User: My target is a DUF4240 domain-containing protein from Streptosporangiales, possibly just one domain of it, and my binder is an antibody Fv.

Target: MSTWPTWDEWLLTLDPERRAAALALRDRFAALGDAEPEAAARSEVMEDVPQLARYLVLRRLWANGMSWTPEKVSQVPAARRLVEGGADPADVTRAMNAAAYDAVFAALYAISYGADPEEEDAALPGWCLLETTPEGELTGRPLGALHEDILTLDPSGRDGADLWA

Starting design: VH: QVQLVQSGAEVKKPGASVKVSCKASGYTFTKYYMHWVRQAPGQGLEWMGYIENFYGYIKYNEKFKGKATMTSDTSASTAYMELSSLRSDDTAVYYCARSKGKQPKSMAYWGQGTTVTVSS VL: DIVMTQSPSTLSASVGDRVTITCKASRSVKDFLAWYQQKPGKAPKLLISDAKTLQSGVPSRFSGSGSGTEFTLTISSLQPDDFATYFCQQGYRSPRTFGQGTKLEIK

The two are predicted to dock like this:
């Protein structure tokens, strides 16, 4: 159950500088195609989570990594042979997108958490993906567990349901 | 040995707030995620969210956004969860739980639980 | 949210019985599945992680199997200490979700 006020009510609780920043964030999310720009902006302001940086990464991965179409599938020799052999192009496309999703998930999982505890040696290095300013300076905010939000940003709005249809 | 010791039971009136603490020992606090889970009387387990204790990344269950606020104090190896605007249906046992490994997928070590009772 | 459905909700069994509890996920959680035991008034105790990996200190009569959407917890020879409530939990995505629980009672 959410106890947050409406967007307009919440804006009135902010001092003018924070209010302007929240509105600018909302506008940036909207311009970039986020389905719920007010919720994303409020989350970033109130929870101090780099939601815009996270959105930009995940949007790019959907656009460039999990974007097989029947047209693109026909350019992959093995997929073309399957379709020419009678496989449904929609099923081949869906299978390729599901595999792409799994690869993206695995990559983001590896990046987000550092060394796996089962592989852990006390001397092993760690890593973390951090937000920067446009000028490249670290803000100190981690992008966190990006893999957990891949499906939330499915451009179809169906939360990844098509991947397993 | 990993230990999570939570603050004591609380009785609150509707509209009040409560802050539950979870003192960790026996491991490097900043290397692991801390989860918060609630259990209403006679009910199952409900995940509230986790906090990554080094950089402070937080993921809330959407159900608890605005109700719960998770923080930590790394110098004291202590996680906190605050509930605001308490209602009678917030009556539950609240657990902190550390992830098994560095990945916050399972919860190997649990606090003893803190009972929060909200009644008029 | 990924819905975790356990069956049965209540199970009556005798000491020495082999019992099986099942957990079904509404979509694949791969092997990101944990099993917990909870006794009245106590915190849950992790039994199994990653669908099949027995937690240190948990008796070998407990085992987990399955992947994707269907998982089982098996107790090969039930002991008096095993009467408790059991929960599955997926760790694949947020929110983490638990099954509704299976109460294992003495027959």
């Amino acid at each position: 159950m959410s106890t947050w006020p409406t967007w307009d009510e919440w804006l009135l609780t902010l001092d003018p500088e924070r209010r302007a920043a929240a509105l600018a964030l909302r506008d940036r999310f909207a311009a970039l195609g986020d389905a719920e720009p007010e919720a994303a902006a409020r989350s970033e302001v109130m929870e101090d989570v780099p939601q815009l940086a996270r959105y930009l990464v995940l949007r790019r991965l959907w656009a460039n990594g999990m974007s097989w179409t029947p047209e693109k599938v026909s350019q992959v020799p093995a997929a073309r042979r399957l379709v020419e052999g009678g496989a449904d192009p929609a099923d081949v496309t869906r299978a390729m997108n599901a595999a792409a999703y799994d690869a993206v998930f695995a990559a983001l999982y590896a990046i987000s958490y550092g060394a796996d505890p089962e592989e852990e040696d006390a001397a092993l290095p760690g890593w973390c993906l951090l937000e920067t300013t446009p000028e490249g300076e670290l803000t100190g905010r981690p992008l966190g567990a990006l893999h957990e939000d891949i499906l939330t940003l499915d451009p179809s709005g169906r939360d990844g349901a098509d991947l397993w249809a | 040995q990993v230990q999570l010791v939570q603050s004591g039971a609380e009785v609150k009136k509707p509209g009040a707030s409560v802050k539950v603490s979870c003192k960790a020992s026996g491991y490097t606090f900043t290397k692991y995620y801390m989860h918060w889970v609630r259990q209403a009387p006679g009910q199952g387990l409900e995940w509230m969210g986790y906090i990554e204790n080094f950089y402070g990344y937080i993921k809330y269950n959407e159900k608890f956004k605005g109700k719960a606020t998770m923080t930590s104090d790394t110098s004291a190896s202590t996680a906190y969860m605050e509930l605001s605007s308490l209602r009678s249906d917030d009556t539950a046992v609240y657990y902190c739980a550390r992830s098994k490994g560095k990945q916050p997928k399972s919860m190997a070590y649990w606090g003893q639980g803190t009972t929060v009772t909200v009644s008029s | 949210d990924i819905v975790m459905t356990q069956s049965p909700s209540t199970l009556s069994a005798s000491v020495g019985d082999r019992v099986t509890i099942t957990c079904k996920a509404s979509r694949s959680v791969k092997d990101f599945l944990a099993w917990y035991q909870q006794k009245p008034g106590k915190a849950p105790k992790l039994l199994i992680s990653d669908a099949k990996t027995l937690q240190s200190g948990v008796p070998s009569r407990f085992s987990g199997s399955g992947s994707g959407t269907e998982f089982t917890l098996t107790i090969s020879s039930l002991q008096p200490d095993d009467f408790a409530t059991y929960f599955c939990q997926q760790g694949y995505r947020s929110p983490r979700t638990f099954g509704q629980g299976t109460k294992l009672e003495i027959k």

Where is the site?

Advisor: It spans target helices and loops, with aromatic residues such as F105, Y109 and Y113 and acidic ones such as E47, D102, E148 and D159. All structures and binding outcomes here are computed, and would need experiments to confirm them. Binder residues are marked VH or VL, and numbering is sequential along each chain. Each trial is compared with the template, the best design so far.

User: Could VL K30→R, F32→H and S94→G give the binder a tighter hold?

Advisor: No, the predicted hold is far looser. In the template, VL K30 forms a salt bridge with target D102, VL F32 lies against target F105 and Y109, and VL S94 hydrogen-bonds to target E148. The variant cannot be placed reliably, so its contacts are unknown and no single edit can be blamed.

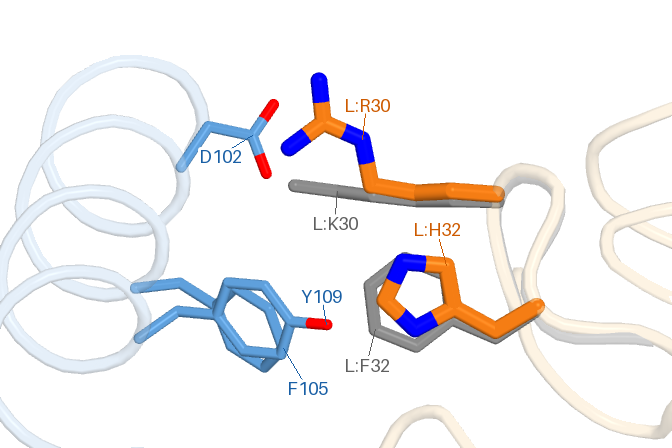
VL K30→R and F32→H are laid onto the template's pose near target D102, F105 and Y109, with old side chains gray, new ones orange and target residues blue. Here and below, any dashes link polar atoms that lie close in one sampled model; the text goes by what most predictions agree on, which may be fewer bonds.

User: What's VH I58→L likely to do to binding?

Advisor: It is predicted to enhance it greatly, and this variant becomes the template. In CDR-H2, isoleucine only grazes target V49, whereas leucine rests against both V49 and E47. Moving the side chain's branch outward probably improves the fit. Elsewhere, VH K105 gains a hydrogen bond to target Y109.

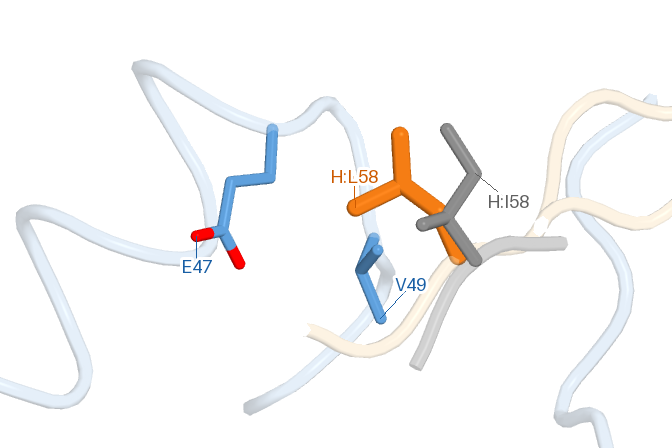
VH I58→L is shown with target E47 and V49.

User: Tighter or looser binding after VH G101→Y with VL Y92→F and R96→K?

Advisor: Far looser, by prediction. In the template, VH G101 skims target D116 and P117, VL Y92 hydrogen-bonds to target Y101, and VL R96 pairs with target E148. Crowding where glycine sat or disrupted polar contacts could matter, but there is no dependable structure of the variant's complex to tell.

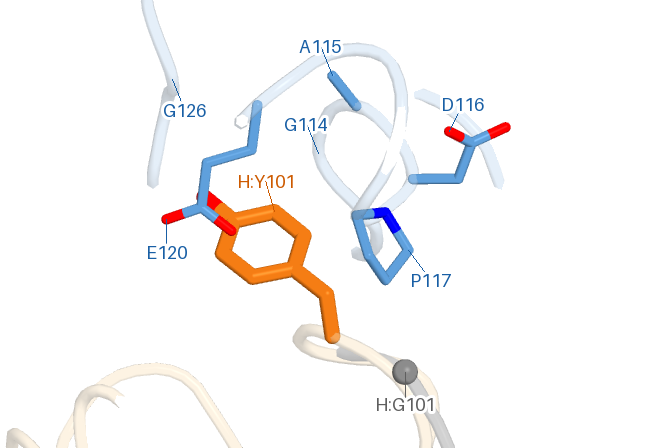
VH G101→Y is shown near target G114, A115, D116 and P117.

User: Do VH Y33→W and Y57→F with VL Y92→M leave the target bound more firmly?

Advisor: Yes, more firmly in the prediction, and all three enter the template. VH W33 keeps the contact with target Y113. VH F57 gives up a hydrogen bond to target R54 but adds P142 to its neighbours. VL M92 trades a hydrogen bond to target Y101 for nonpolar contact and still meets F105. VH K59 also gains a salt bridge to target E148. Better packing may outweigh the lost hydrogen bonds, though no edit is isolated.

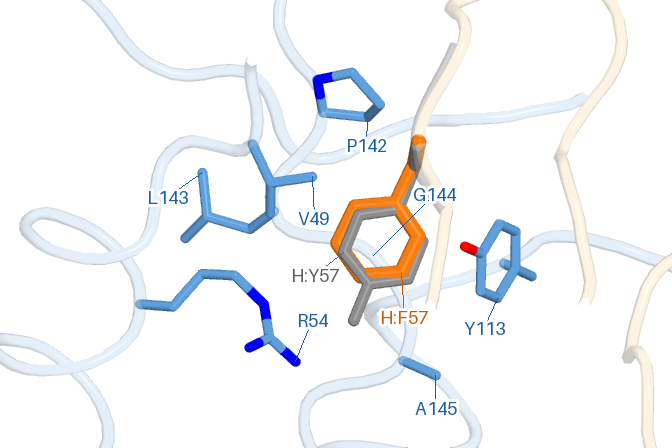
VH Y57→F is shown among target V49, R54, P142, L143 and G144.

User: Do VH W33→I and P104→K with VL M92→Y make the association less stable?

Advisor: Yes, the modelled association is less stable. VH I33 loses target Y113, although VH K104 reaches it with a backbone hydrogen bond and VL Y92 regains its bond to target Y101. VH Y50 and K59 both lose their polar links to target E148, which may cost more than those gains return.

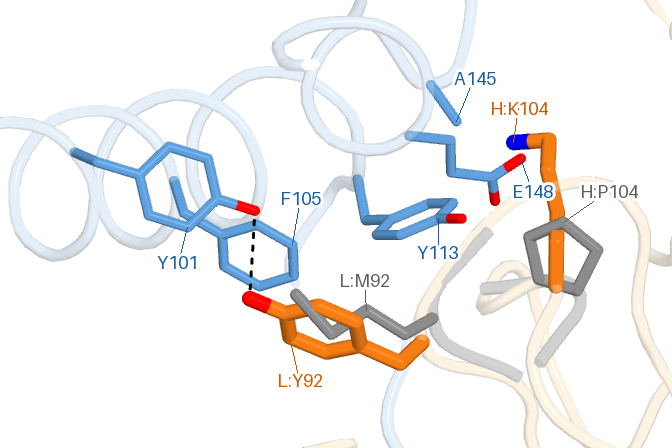
VL M92→Y and VH P104→K appear with target Y101, F105, Y113, A145 and E148.

User: I'm deciding whether to order the VH K31→R variant. Does it bind better or worse than the template?

Advisor: Neither; predicted binding is about the same, so lysine stays. Both side chains only brush target P117 from CDR-H1, and the swap preserves a long, positively charged residue.

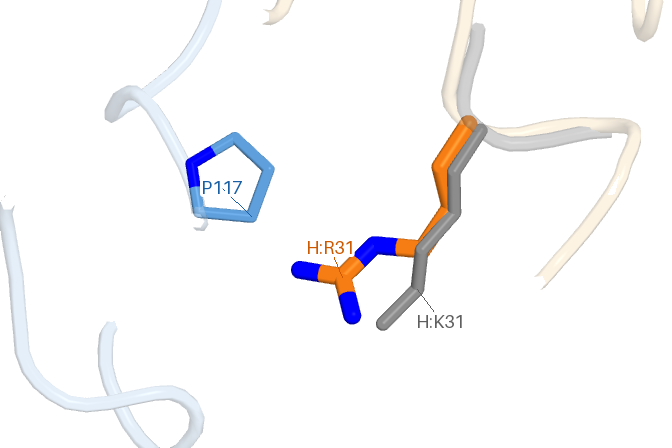
VH K31→R is shown beside target P117.

User: Could VH W33→M tighten the hold?

Advisor: No, the computed hold is looser. Methionine still touches target Y113, but VH Y50 and K59 lose their bonds to target E148. An aromatic ring here may both suit Y113 and support the neighbouring polar contacts.

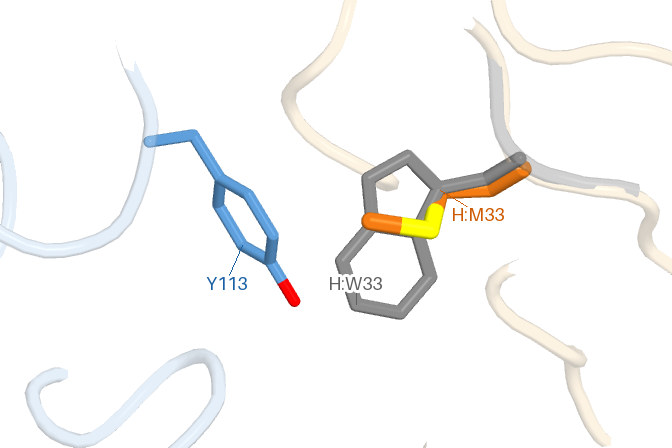
VH W33→M is shown beside target Y113.

User: What are VH L58→S and VL R93→K likely to do to binding?

Advisor: They are expected to diminish it greatly. VL K93 retains arginine's contacts with target L151, T152 and D159. The small, polar VH S58 hardly reaches target E47, where leucine sits snugly, and VH Y32 loses target P117. That suggests the leucine matters, though the edits aren't separated.

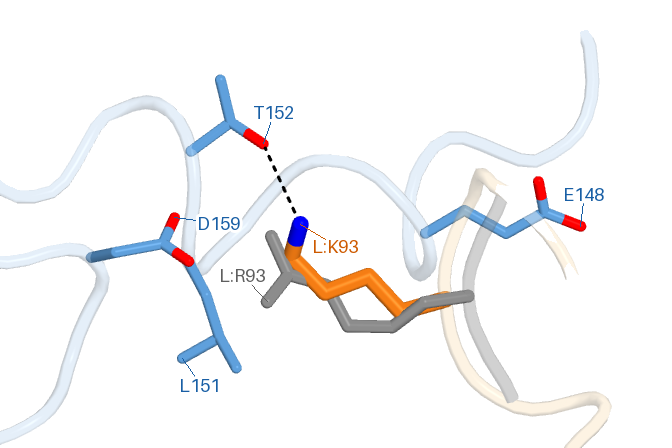
VL R93→K appears with target E148, L151, T152 and D159.

User: Tighter or looser after VH W33→Y and Q103→P?

Advisor: Tighter, the prediction says, and both edits join the template. VH Y33 still meets target Y113, and VH P103 lies against target Y109 and Y113 as glutamine does. VH Y32 gains a hydrogen bond to target E118, VH K31 takes over target P117 from VH K102, and VH F57 exchanges target L143 for A145. Proline may steady CDR-H3, but the gain belongs to the pair.

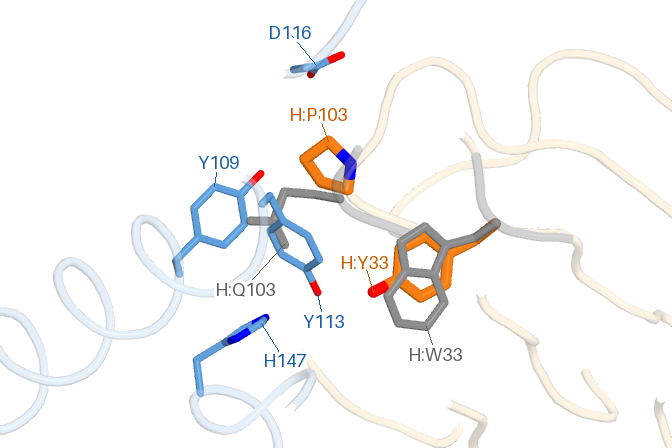
VH Q103→P and W33→Y appear with target Y109, Y113, D116 and H147.

User: I'm curious whether VH R98→Y leaves the target bound more firmly than the template does.

Advisor: No, far less firmly, as modelled. This CDR-H3 arginine forms a salt bridge with target E118, while uncharged tyrosine finds no lasting partner. VH P103 picks up target H147, but VH Y50 and K59 lose their bonds to target E148, so the disturbance seems to spread.

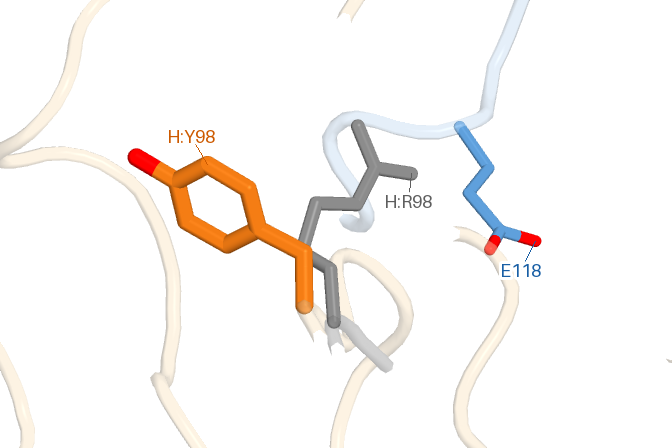
VH R98→Y is shown near target E118.

User: Do VH Y32→G and F57→Y make the association less stable?

Advisor: Yes, it is predicted to be much less stable. VH Y32 rests on target P117 and hydrogen-bonds to E118, and glycine does neither. VH Y57 recovers its hydrogen bond to target R54 but loses P142 and A145. The bridge from VH K59 to target E148 also goes. Either edit could contribute.

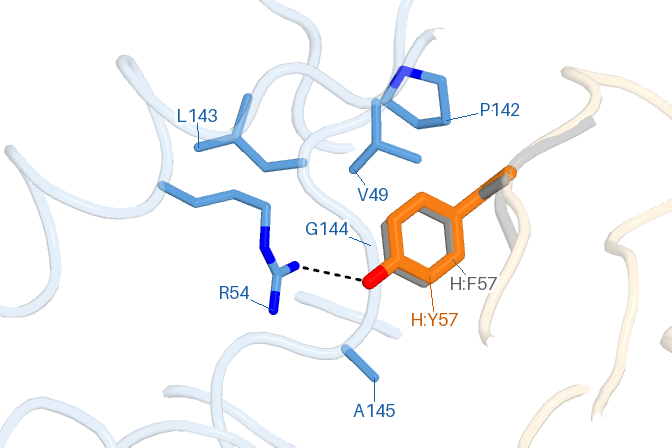
VH F57→Y appears with target V49, R54, P142, G144 and A145.

User: I'm considering ordering VH Y33→N and R98→K with VL F32→W. Better or worse than the template?

Advisor: Worse; predicted binding drops. The larger VL W32 keeps target F105 and Y109 and adds H147. However, VH N33 loses target Y113, and VH K98 scarcely reaches target E118. Lysine is shorter than arginine, so charge alone may not sustain that salt bridge, though its share of the drop is unknown.

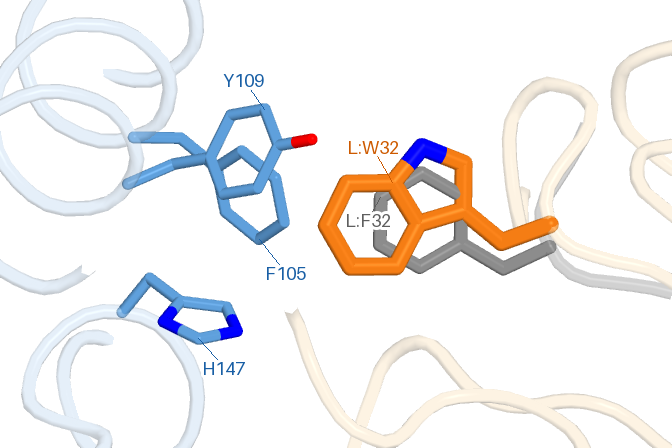
VL F32→W appears with target F105, Y109 and H147.

User: Could VH R98→D give a tighter hold?

Advisor: No, a looser hold is predicted. The salt bridge to target E118 disappears, and VH Y32 loses E118 as well. A short acidic side chain is probably a poor neighbour for that glutamate. The contacts don't clearly explain why tyrosine here fares worse still.

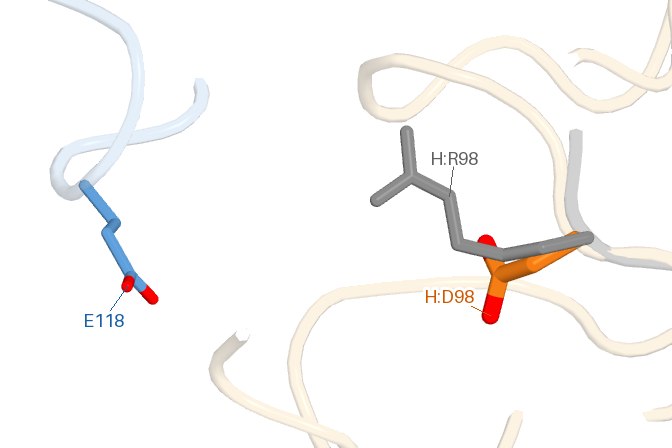
VH R98→D is shown near target E118.

User: What's VH Y55→R likely to do to binding?

Advisor: Likely nothing much, by prediction, so the template keeps tyrosine. Arginine loses target C128 but maintains L130 and P142, perhaps because its long hydrocarbon stem stands in for the ring.

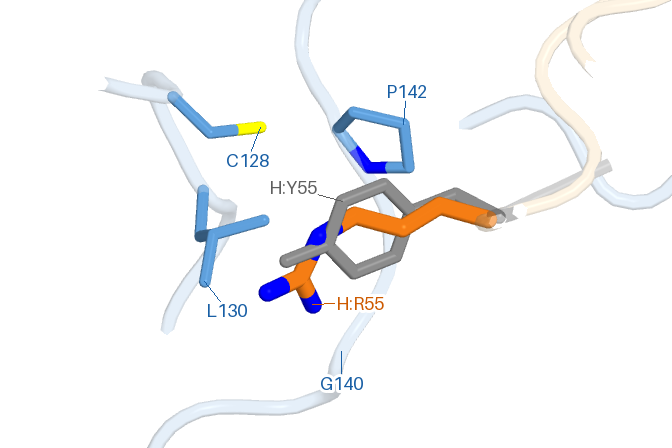
VH Y55→R appears with target C128, L130, G140 and P142.

User: Tighter or looser after VH K31→I?

Advisor: Much looser in the prediction. Lysine leans on target P117, while the variant has no trustworthy placement to explain the loss. Since arginine is tolerated on an earlier template, this position may prefer a long, charged side chain to a branched, hydrophobic one.

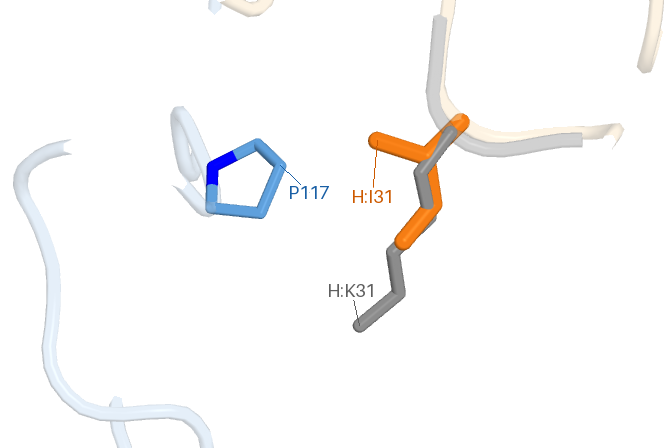
VH K31→I is laid onto the template's pose near target P117.

User: Does VH P104→V leave the target bound more firmly?

Advisor: No, less firmly, as computed. Valine keeps target Y113 and even adds a backbone hydrogen bond to it, while VH F57 loses target A145. These contacts don't readily explain the drop; proline's rigidity may help shape CDR-H3.

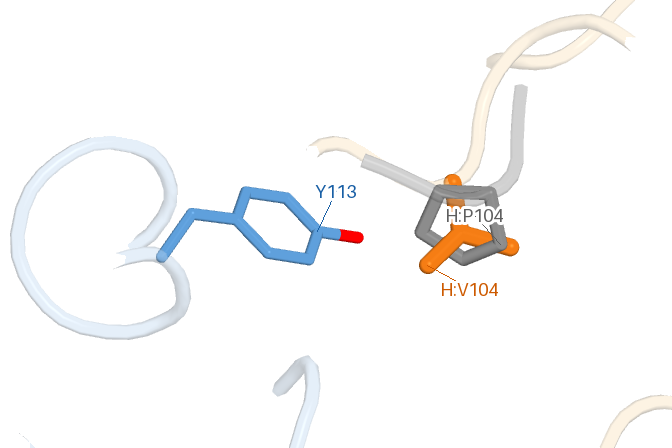
VH P104→V is shown beside target Y113.

User: Do VH F57→Y and R98→H make the association less stable?

Advisor: Yes, the modelled association is far less stable. VH Y57 hydrogen-bonds to target R54 but loses A145. VH H98 forms no salt bridge with target E118, VH Y32 also lets go of that residue, and VH K59 loses its bridge to target E148. This fits the other replacements of VH R98, although both edits may contribute.

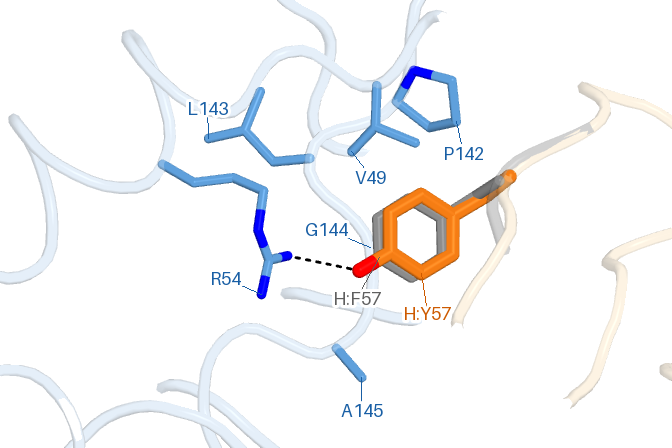
VH F57→Y is shown among target V49, R54, P142, G144 and A145.

User: Which design ranks best overall?

Advisor: The template carrying VH Y57→F, I58→L and Q103→P with VL Y92→M, which is predicted to bind far better than the start. VH position 33 is back to tyrosine.

Final design: VH: QVQLVQSGAEVKKPGASVKVSCKASGYTFTKYYMHWVRQAPGQGLEWMGYIENFYGFLKYNEKFKGKATMTSDTSASTAYMELSSLRSDDTAVYYCARSKGKPPKSMAYWGQGTTVTVSS VL: DIVMTQSPSTLSASVGDRVTITCKASRSVKDFLAWYQQKPGKAPKLLISDAKTLQSGVPSRFSGSGSGTEFTLTISSLQPDDFATYFCQQGMRSPRTFGQGTKLEIK

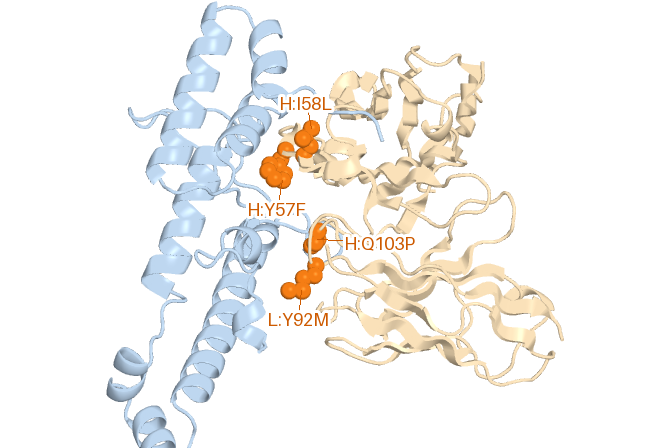
The whole final complex shows the target in pale blue and the binder in pale orange, with side chains that differ from the start as orange spheres.

User: What does this target want from a binder?

Advisor: The predictions favor positive side chains facing its acids: VH R98 at target E118, VH K65 at target E47, VL K30 at target D102, and VL R27 and R93 at target D159. Target E148 gathers salt bridges from VH K59 and VL R96 and hydrogen bonds from VH Y50 and VL S94. Of these binder residues, only VH R98 is varied alone.

They also favor close nonpolar contact: leucine at VH 58 beside target E47, an aromatic at VH 33 against target Y113, and VL F32 against target F105 and Y109. VH K31 and Y32 cover the target's P117 loop, with proline preferred at VH 104. VH F57, VH P103 and VL M92 are supported only in combinations.

The predictions argue against replacing VH R98, removing the rings at VH 32, 33 or 104, or putting isoleucine at VH 31. An added hydrogen bond is not reason enough for an edit, since several variants gain one and still have weaker predicted binding.